The target is a heme haloperoxidase family profile domain-containing protein from Agaricales.

Target sequence: MSTHPKVDRKGGKACPATGNTHDYQAPGEGDSRSVCPALNAMANHEYIRRDGKKLSTLELYRGLKACYGLSSPLAGILVAGAWLLFGRFGRITLFDIGRHNAIEHDASVVHLDCPPGEKYAPIAIQQDFVNDFAEHVRQAASTAAGRELAEAEVVVTMHDMAATRVRRESSSKSLDVIHANIASGELAAILDIWNRTVDGKQGVPLPWIRTWLSLERLPEGWRPDHTQTLRNQLKGVKAIRAEMKKIRDEEAAAAKS

Starting minibinder sequence: QNFADVFEDNLDNYEVGLEAMEMILAAAEAMSDGSRDSRMRIAIAERIKRQLEERIREKRAAQ

The two are predicted to dock like this:
């Protein structure tokens, strides 16, 4: 029987659809978690079972819609894709999602690559990767602004995500086209789900990225403010991949000059 | 039941869904090891794709 840390009651009012306040609770001993911070945050906020076990397709589908405001087509496609690609049918644990080269892939923003000969990638968040990501984004924004910016002033943009992908892929095993698309899809989802306007700039507030990636926790008071659509998700994937190509081409041109 | 029911009933929505399912089917085929489970996953993806294709045909015929 797993034990859970004390529930953090700072969350908010009960969700009208579920009657649950969805307060944060860190994983307890014996709880199952995945390589996907978005799914882990759902369990930590009880949008799916906190123990991350015996998850049905319907539970995950409803959880994605309730937690992140996903449209029915997008939630349906993600759930169908997850079950079809990770090799199991029926109820699953969140750990099952981390099977290497099903959905999970090398060059993760937050996780170490899967060790040679292992079936599952490590699920622990690498805080150094999160810190490196955050500092690269903050430095780039500071340079563009012509002054040192505090993290609270910074948003993460599509360009920042693409640049991060380029850096991670340069230090990892090459991804095939399918897993490159999955990796870009993860970032497109983040950019859509968490997008806000801060001081006239559109992007994901950098402090939210830290809360979400480092703690697998929703920002205080956060709720979805728009419906995430499948069309926007596909557009986002294509945009990130185009930006990655642009960055690589520019780097190649600079190296030659 | 019919997976296409998760989509709003319009041509554009079904077409975007078909594009996504083509990517999922391609991934399932690339990951296939020939096992029964791999063949079942491909068959399910193909069924979902066919359901979306039928909805697209119905919408185009109604135009």
């Amino acid at each position: 029987m797993s034990t859970h840390p004390k529930v953090d009651r700072k969350g908010g009012k009960a969700c009208p659809a579920t009657g649950n306040t969805h307060d944060y609770q860190a994983p307890g001993e014996g709880d199952s978690r995945s390589v996907c911070p978005a799914l882990n945050a759902m369990a930590n906020h009880e949008y799916i079972r906190r123990d991350g076990k015996k998850l049905s397709t319907l539970e995950l589908y409803r959880g994605l819609k309730a937690c992140y405001g996903l449209s029915s087509p997008l939630a349906g496609i993600l759930v169908a894709g997850a079950w079809l690609l990770f090799g199991r049918f029926g109820r699953i644990t969140l750990f099952d999602i981390g099977r290497h080269n099903a959905i999970e892939h090398d060059a993760s923003v937050v996780h170490l690559d899967c060790p040679p000969g292992e079936k599952y990638a490590p699920i622990a968040i690498q805080q150094d990767f999160v810190n490196d990501f955050a500092e690269h984004v903050r430095q780039a924004a500071s340079t563009a602004a012509g002054r040192e910016l505090a993290e609270a002033e910074v948003v993460v943009t599509m360009h920042d995500m693409a640049a991060t992908r380029v850096r991670r892929e340069s230090s990892s095993k090459s991804l095939d086209v399918i897993h490159a698309n999955i990796a870009s899809g993860e970032l497109a989802a983040i950019l859509d789900i968490w997008n806000r306007t801060v001081d006239g700039k559109q992007g994901v507030p950098l402090p939210w990225i830290r809360t979400w990636l480092s703690l697998e926790r929703l920002p205080e008071g956060w709720r979805p403010d728009h419906t995430q659509t499948l069309r926007n998700q596909l557009k986002g994937v294509k945009a990130i991949r185009a930006e990655m190509k642009k960055i690589r081409d520019e780097e190649a041109a600079a190296a030659k000059s | 039941q019919n997976f296409a029911d998760v989509f709003e009933d319009n041509l554009d929505n079904y077409e975007v869904g078909l594009e996504a399912m083509e990517m999922i089917l391609a991934a399932a085929e690339a990951m296939s090891d020939g096992s029964r489970d791999s063949r079942m996953r491909i068959a399910i993806a193909e069924r979902i794709k066919r359901q979306l294709e039928e909805r697209i045909r119905e919408k185009r015929a109604a135009q």

All structures here are predicted, and every outcome is computed from their interfaces rather than measured.

Problem: With the starting design as the baseline, what follows from changing the binder's phenylalanine 3 to valine in helix 1 and arginine 41 to threonine in helix 3?

Solution: The pair is predicted to be severely damaging. In the baseline, Phe3 rests against the target's Gly76, Ile77 and Ala80, while Arg41 hydrogen-bonds to the target backbone at Leu84 and Gly87. Shorter side chains may reach neither patch, but the variant cannot be placed reliably, and neither edit is isolated.

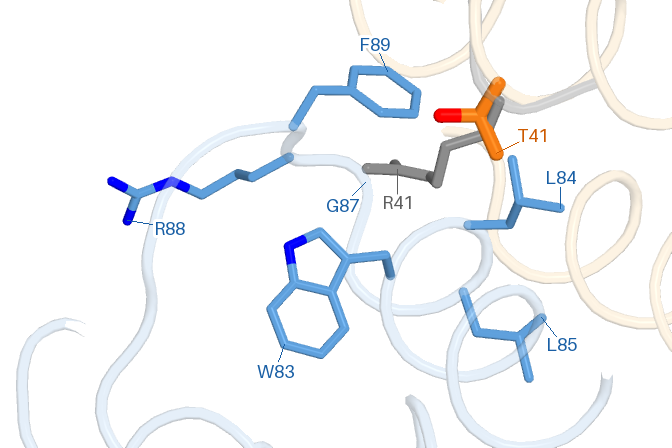
Arginine 41 to threonine, with the old side chain gray, the new one orange and target residues, including Leu84 and Gly87, blue. Dashes in these pictures mark polar contacts in a single prediction; the text follows the consensus of the predictions, so the two can differ.

Problem: What about phenylalanine 7 to aspartate, in helix 1, with arginine 41 to phenylalanine?

Solution: This too is predicted to be severely damaging, leaving the binding arrangement uncertain. Phe7 ordinarily lies against the target's Pro73, Ile77 and Leu230. Aspartate would bring charge to that nonpolar patch, while phenylalanine at 41 lacks arginine's side-chain hydrogen-bond donors.

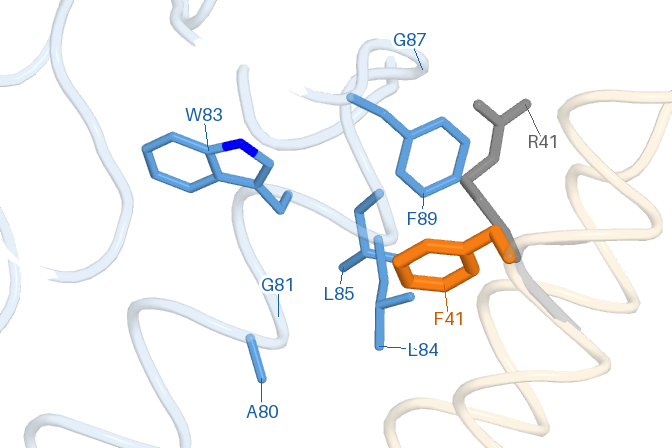
Arginine 41 to phenylalanine, overlaid on the baseline pose, near target Leu84, Gly87 and Phe89.

Problem: How does the binder fare with phenylalanine 7 to serine and, in helix 3, alanine 45 to serine?

Solution: The trial is predicted to be highly damaging, and no dependable placement emerges. Ala45 only grazes the target's Leu84, so losing the large Phe7 ring is the likelier cause, though the edits are not separated.

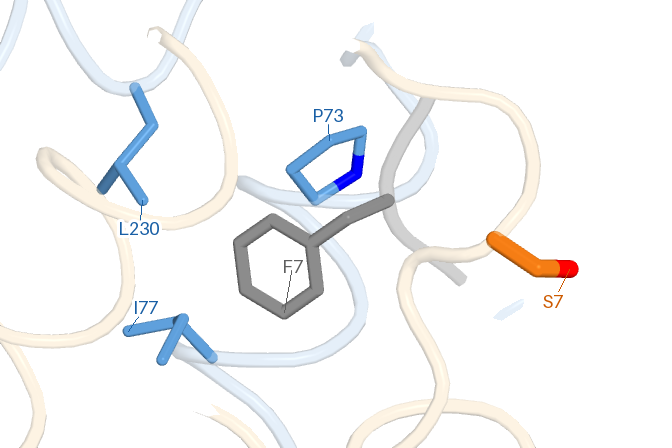
Phenylalanine 7 to serine, overlaid on the baseline pose, beside target Pro73, Ile77 and Leu230.

Problem: What comes of asparagine 13 to histidine, in helix 2, plus arginine 41 to proline?

Solution: Together they are predicted to be damaging. Asn13 has no consistent target partner in the baseline. Proline removes the Arg41 side chain and may distort helix 3, although the modelled complex is too uncertain to confirm this.

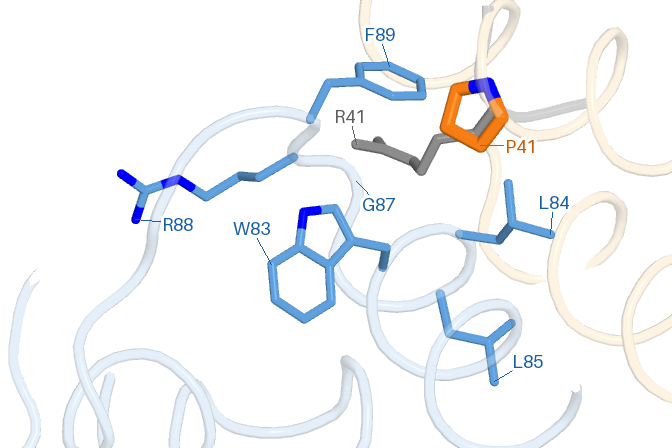
Arginine 41 to proline, near target Leu84, Gly87 and Phe89.

Problem: What does phenylalanine 3 to tyrosine do alone?

Solution: It is predicted to be damaging. Tyr3 does not maintain the old contacts with the target's Gly76, Ile77 and Ala80, and the binder's Phe7 also loses touch with Ile77. The added hydroxyl probably fits poorly against this nonpolar surface.

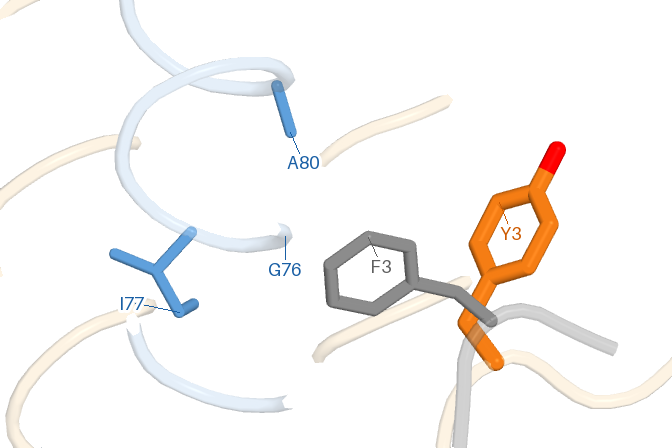
Phenylalanine 3 to tyrosine, with target Gly76, Ile77 and Ala80.

Problem: How do phenylalanine 7 to isoleucine and, in helix 2, methionine 23 to arginine compare with the baseline?

Solution: The combination is predicted to be damaging, with no trustworthy view of the new contacts. Isoleucine stays hydrophobic but lacks the flat ring, and arginine adds charge where Met23 meets the target's Asn181. Either could be responsible.

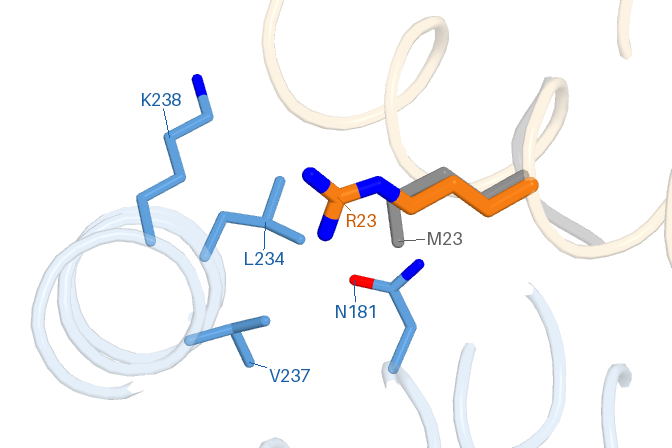
Methionine 23 to arginine, near target Asn181, Leu234 and Lys238.

Problem: What if the only edit is phenylalanine 7 to histidine?

Solution: This is predicted to be severely damaging, and the binder no longer settles into a clear position. Histidine keeps a ring but is smaller and more polar, suggesting that the target's Pro73, Ile77 and Leu230 need a broad hydrophobic partner.

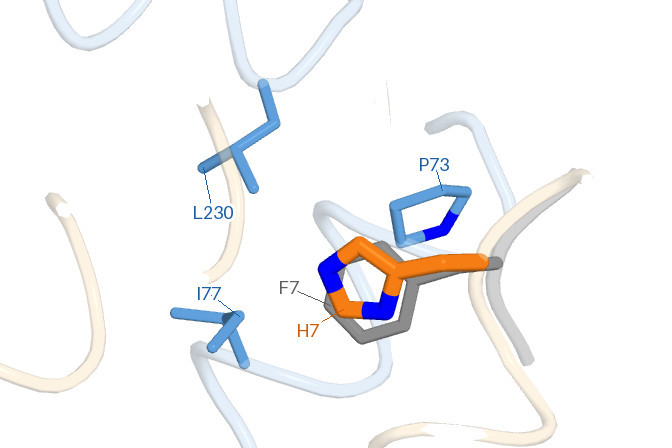
Phenylalanine 7 to histidine, beside target Pro73, Ile77 and Leu230.

Problem: What is the effect of alanine 45 to isoleucine?

Solution: The edit is predicted to be damaging. Ala45 just brushes the target's Leu84, and a branched replacement might crowd that spot or the binder's own helices. Without a reliable structure, the contacts cannot settle why.

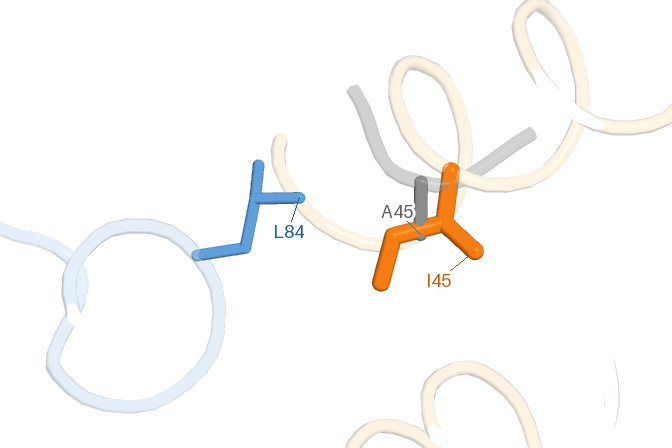
Alanine 45 to isoleucine, near target Leu84.

Problem: Within helix 2, what follows from isoleucine 24 to histidine and alanine 26 to glycine?

Solution: These edits are predicted to be highly damaging and leave the placement unresolved. Ile24 normally sits against the target's Ile77 and Gly81, whereas Ala26 skims its Ile178. Histidine may disrupt nonpolar packing, and glycine may loosen the helix.

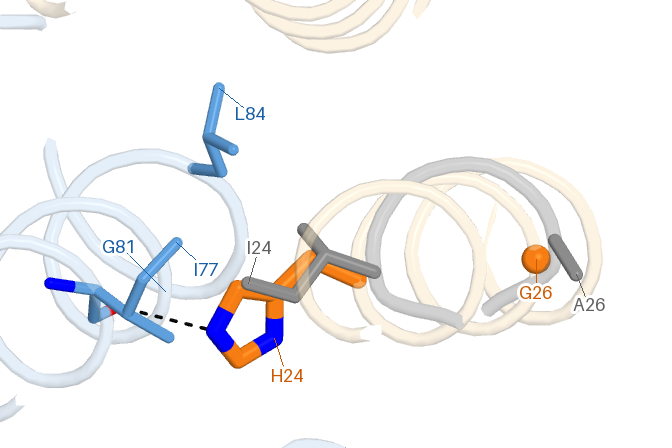
Isoleucine 24 to histidine and alanine 26 to glycine, with target Ile77, Gly81 and Leu84.

Problem: How does glutamate 8 to alanine, in the loop after helix 1, turn out?

Solution: It is predicted to be tolerated, with no clear gain, so the baseline stays. Glu8 has only a glancing contact with the target's Pro73, and Ala8 has no regular partner. Elsewhere, the binder's Asp12 trades a backbone hydrogen bond for a salt bridge with target Arg231, and its Met40 leaves target Phe89.

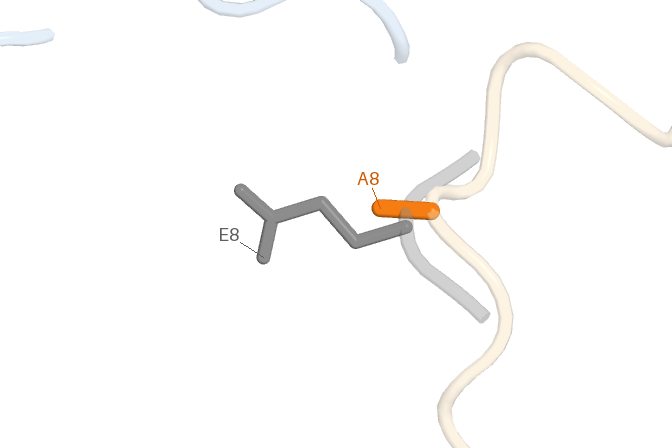
Glutamate 8 to alanine, with no target residue near enough to draw.

Problem: What happens with phenylalanine 7 to tyrosine and, in helix 2, methionine 31 to serine?

Solution: The pair is predicted to be severely damaging, yielding no credible binding geometry. Tyrosine would bring a hydroxyl to the nonpolar patch under Phe7, and serine may fall short of the target's Ala102, which Met31 reaches. Earlier trials point toward position 7 without proving it the cause here.

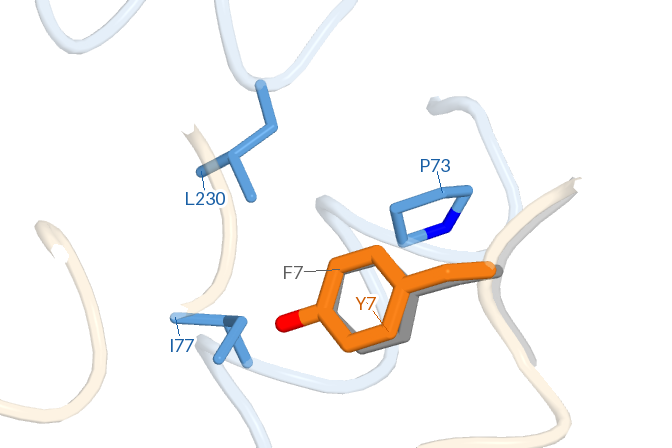
Phenylalanine 7 to tyrosine, beside target Pro73, Ile77 and Leu230.

Problem: What about alanine 28 to leucine and glutamate 29 to arginine, both in helix 2?

Solution: This trial is predicted to be strongly advantageous, and both edits enter the baseline. Where Ala28 scarcely reaches the target's Leu85, Leu28 nestles against Leu84 and Leu85. Position 29 makes no lasting target contact before or after. Added hydrophobic packing is a plausible explanation, but the charge reversal may contribute.

Other contacts shift too. The binder's Glu8 gains a hydrogen bond to target Ser72, and its Asp12 swaps the backbone hydrogen bond for a salt bridge with target Arg231. Binder residues Phe7 and Ala27 lose their packing with target Leu230 and Leu85, respectively.

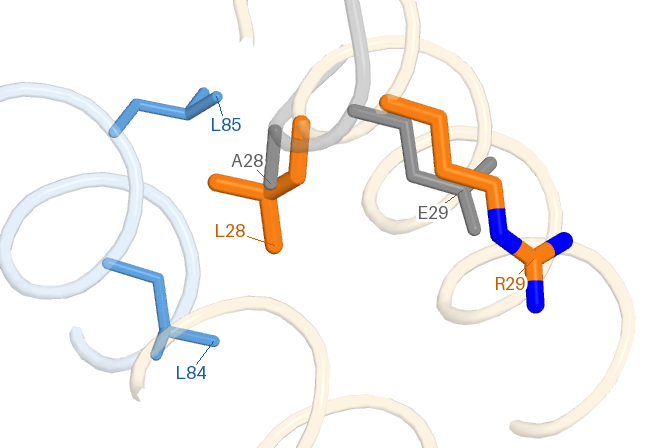
Alanine 28 to leucine and glutamate 29 to arginine, with target Leu84 and Leu85.

Problem: On this baseline, what does valine 16 to alanine do in helix 2?

Solution: It is predicted to be advantageous and is carried forward. Val16 touches the target's Leu230, Arg231 and Leu234, and Ala16 keeps all but Leu234. The binder's Glu19 gains a salt bridge to target Arg231, while its Ala20 parts from target Leu230. The smaller side chain may give that charged pair room to meet.

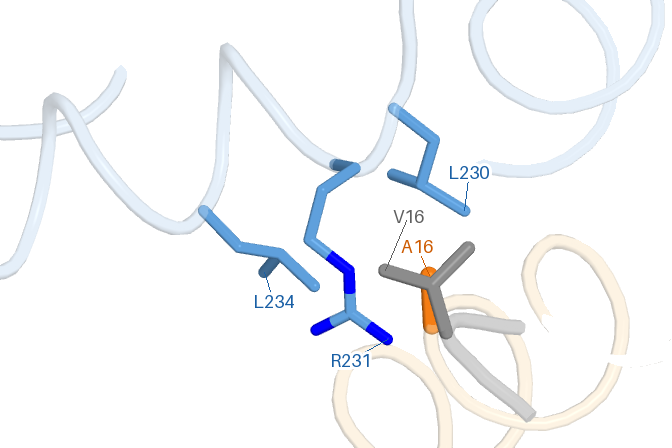
Valine 16 to alanine, beside target Leu230, Arg231 and Leu234.

Problem: What results from alanine 16 to aspartate with methionine 31 to glutamine?

Solution: The edits are predicted to be tolerated, and neither is kept. Asp16 retains alanine's contacts, reaches target Leu234 and forms a salt bridge with target Arg231, but the binder's Glu19 loses its own bridge to that arginine, perhaps an even exchange. Met31 lies against the target's Ala102 and His179, whereas Gln31 merely brushes Leu85 and Ala102.

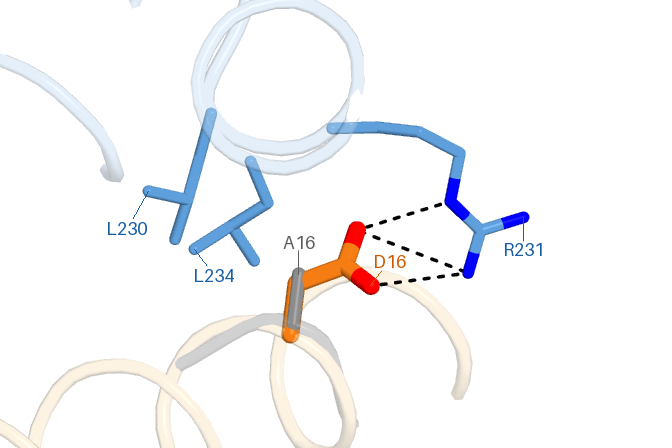
Alanine 16 to aspartate, beside target Leu230, Arg231 and Leu234.

Problem: How does methionine 31 to threonine fare alone?

Solution: It is predicted to be tolerated, leaving the baseline unchanged. Thr31 gives up the target's Ala102 and His179 and only grazes its Asn101, which suggests that methionine's packing here contributes little.

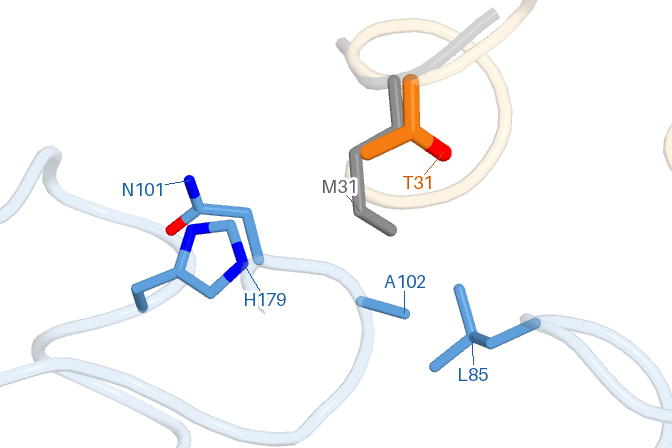
Methionine 31 to threonine, near target Asn101, Ala102 and His179.

The best design overall carries valine 16 to alanine, alanine 28 to leucine and glutamate 29 to arginine. Together these are predicted to be strongly advantageous over the start, with a confidently modelled interface.

Final sequence: QNFADVFEDNLDNYEAGLEAMEMILAALRAMSDGSRDSRMRIAIAERIKRQLEERIREKRAAQ

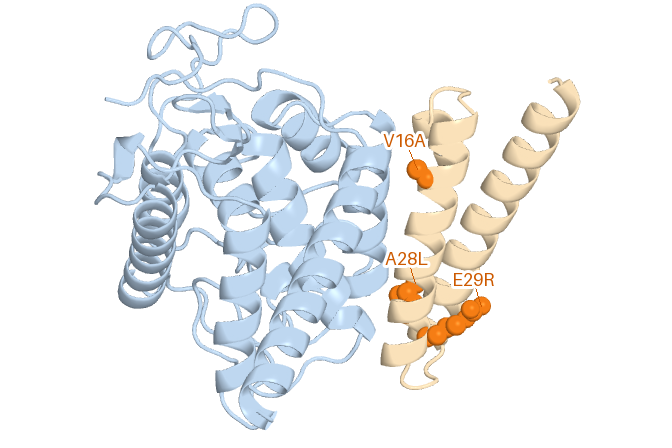
The final complex, with the target pale blue, the binder pale orange and side chains that differ from the start as orange spheres.

The predictions favor a binder that covers the target's nonpolar stretch from Pro73 to Leu85. That means phenylalanine at binder positions 3 and 7 and, judging from paired edits, aliphatic side chains such as Ile24 and Leu28, with Arg41 hydrogen-bonding to the target backbone. They also favor alanine over valine at binder position 16, flanked by acidic Asp12 and Glu19, which pair with the target's Arg231; Glu19 also reaches its Lys238. Binder position 31 appears permissive.

The predictions argue against added polarity at binder positions 3 and 7, and against isoleucine's bulk at 45. Less directly, they discourage histidine at 24 and the replacement of Arg41.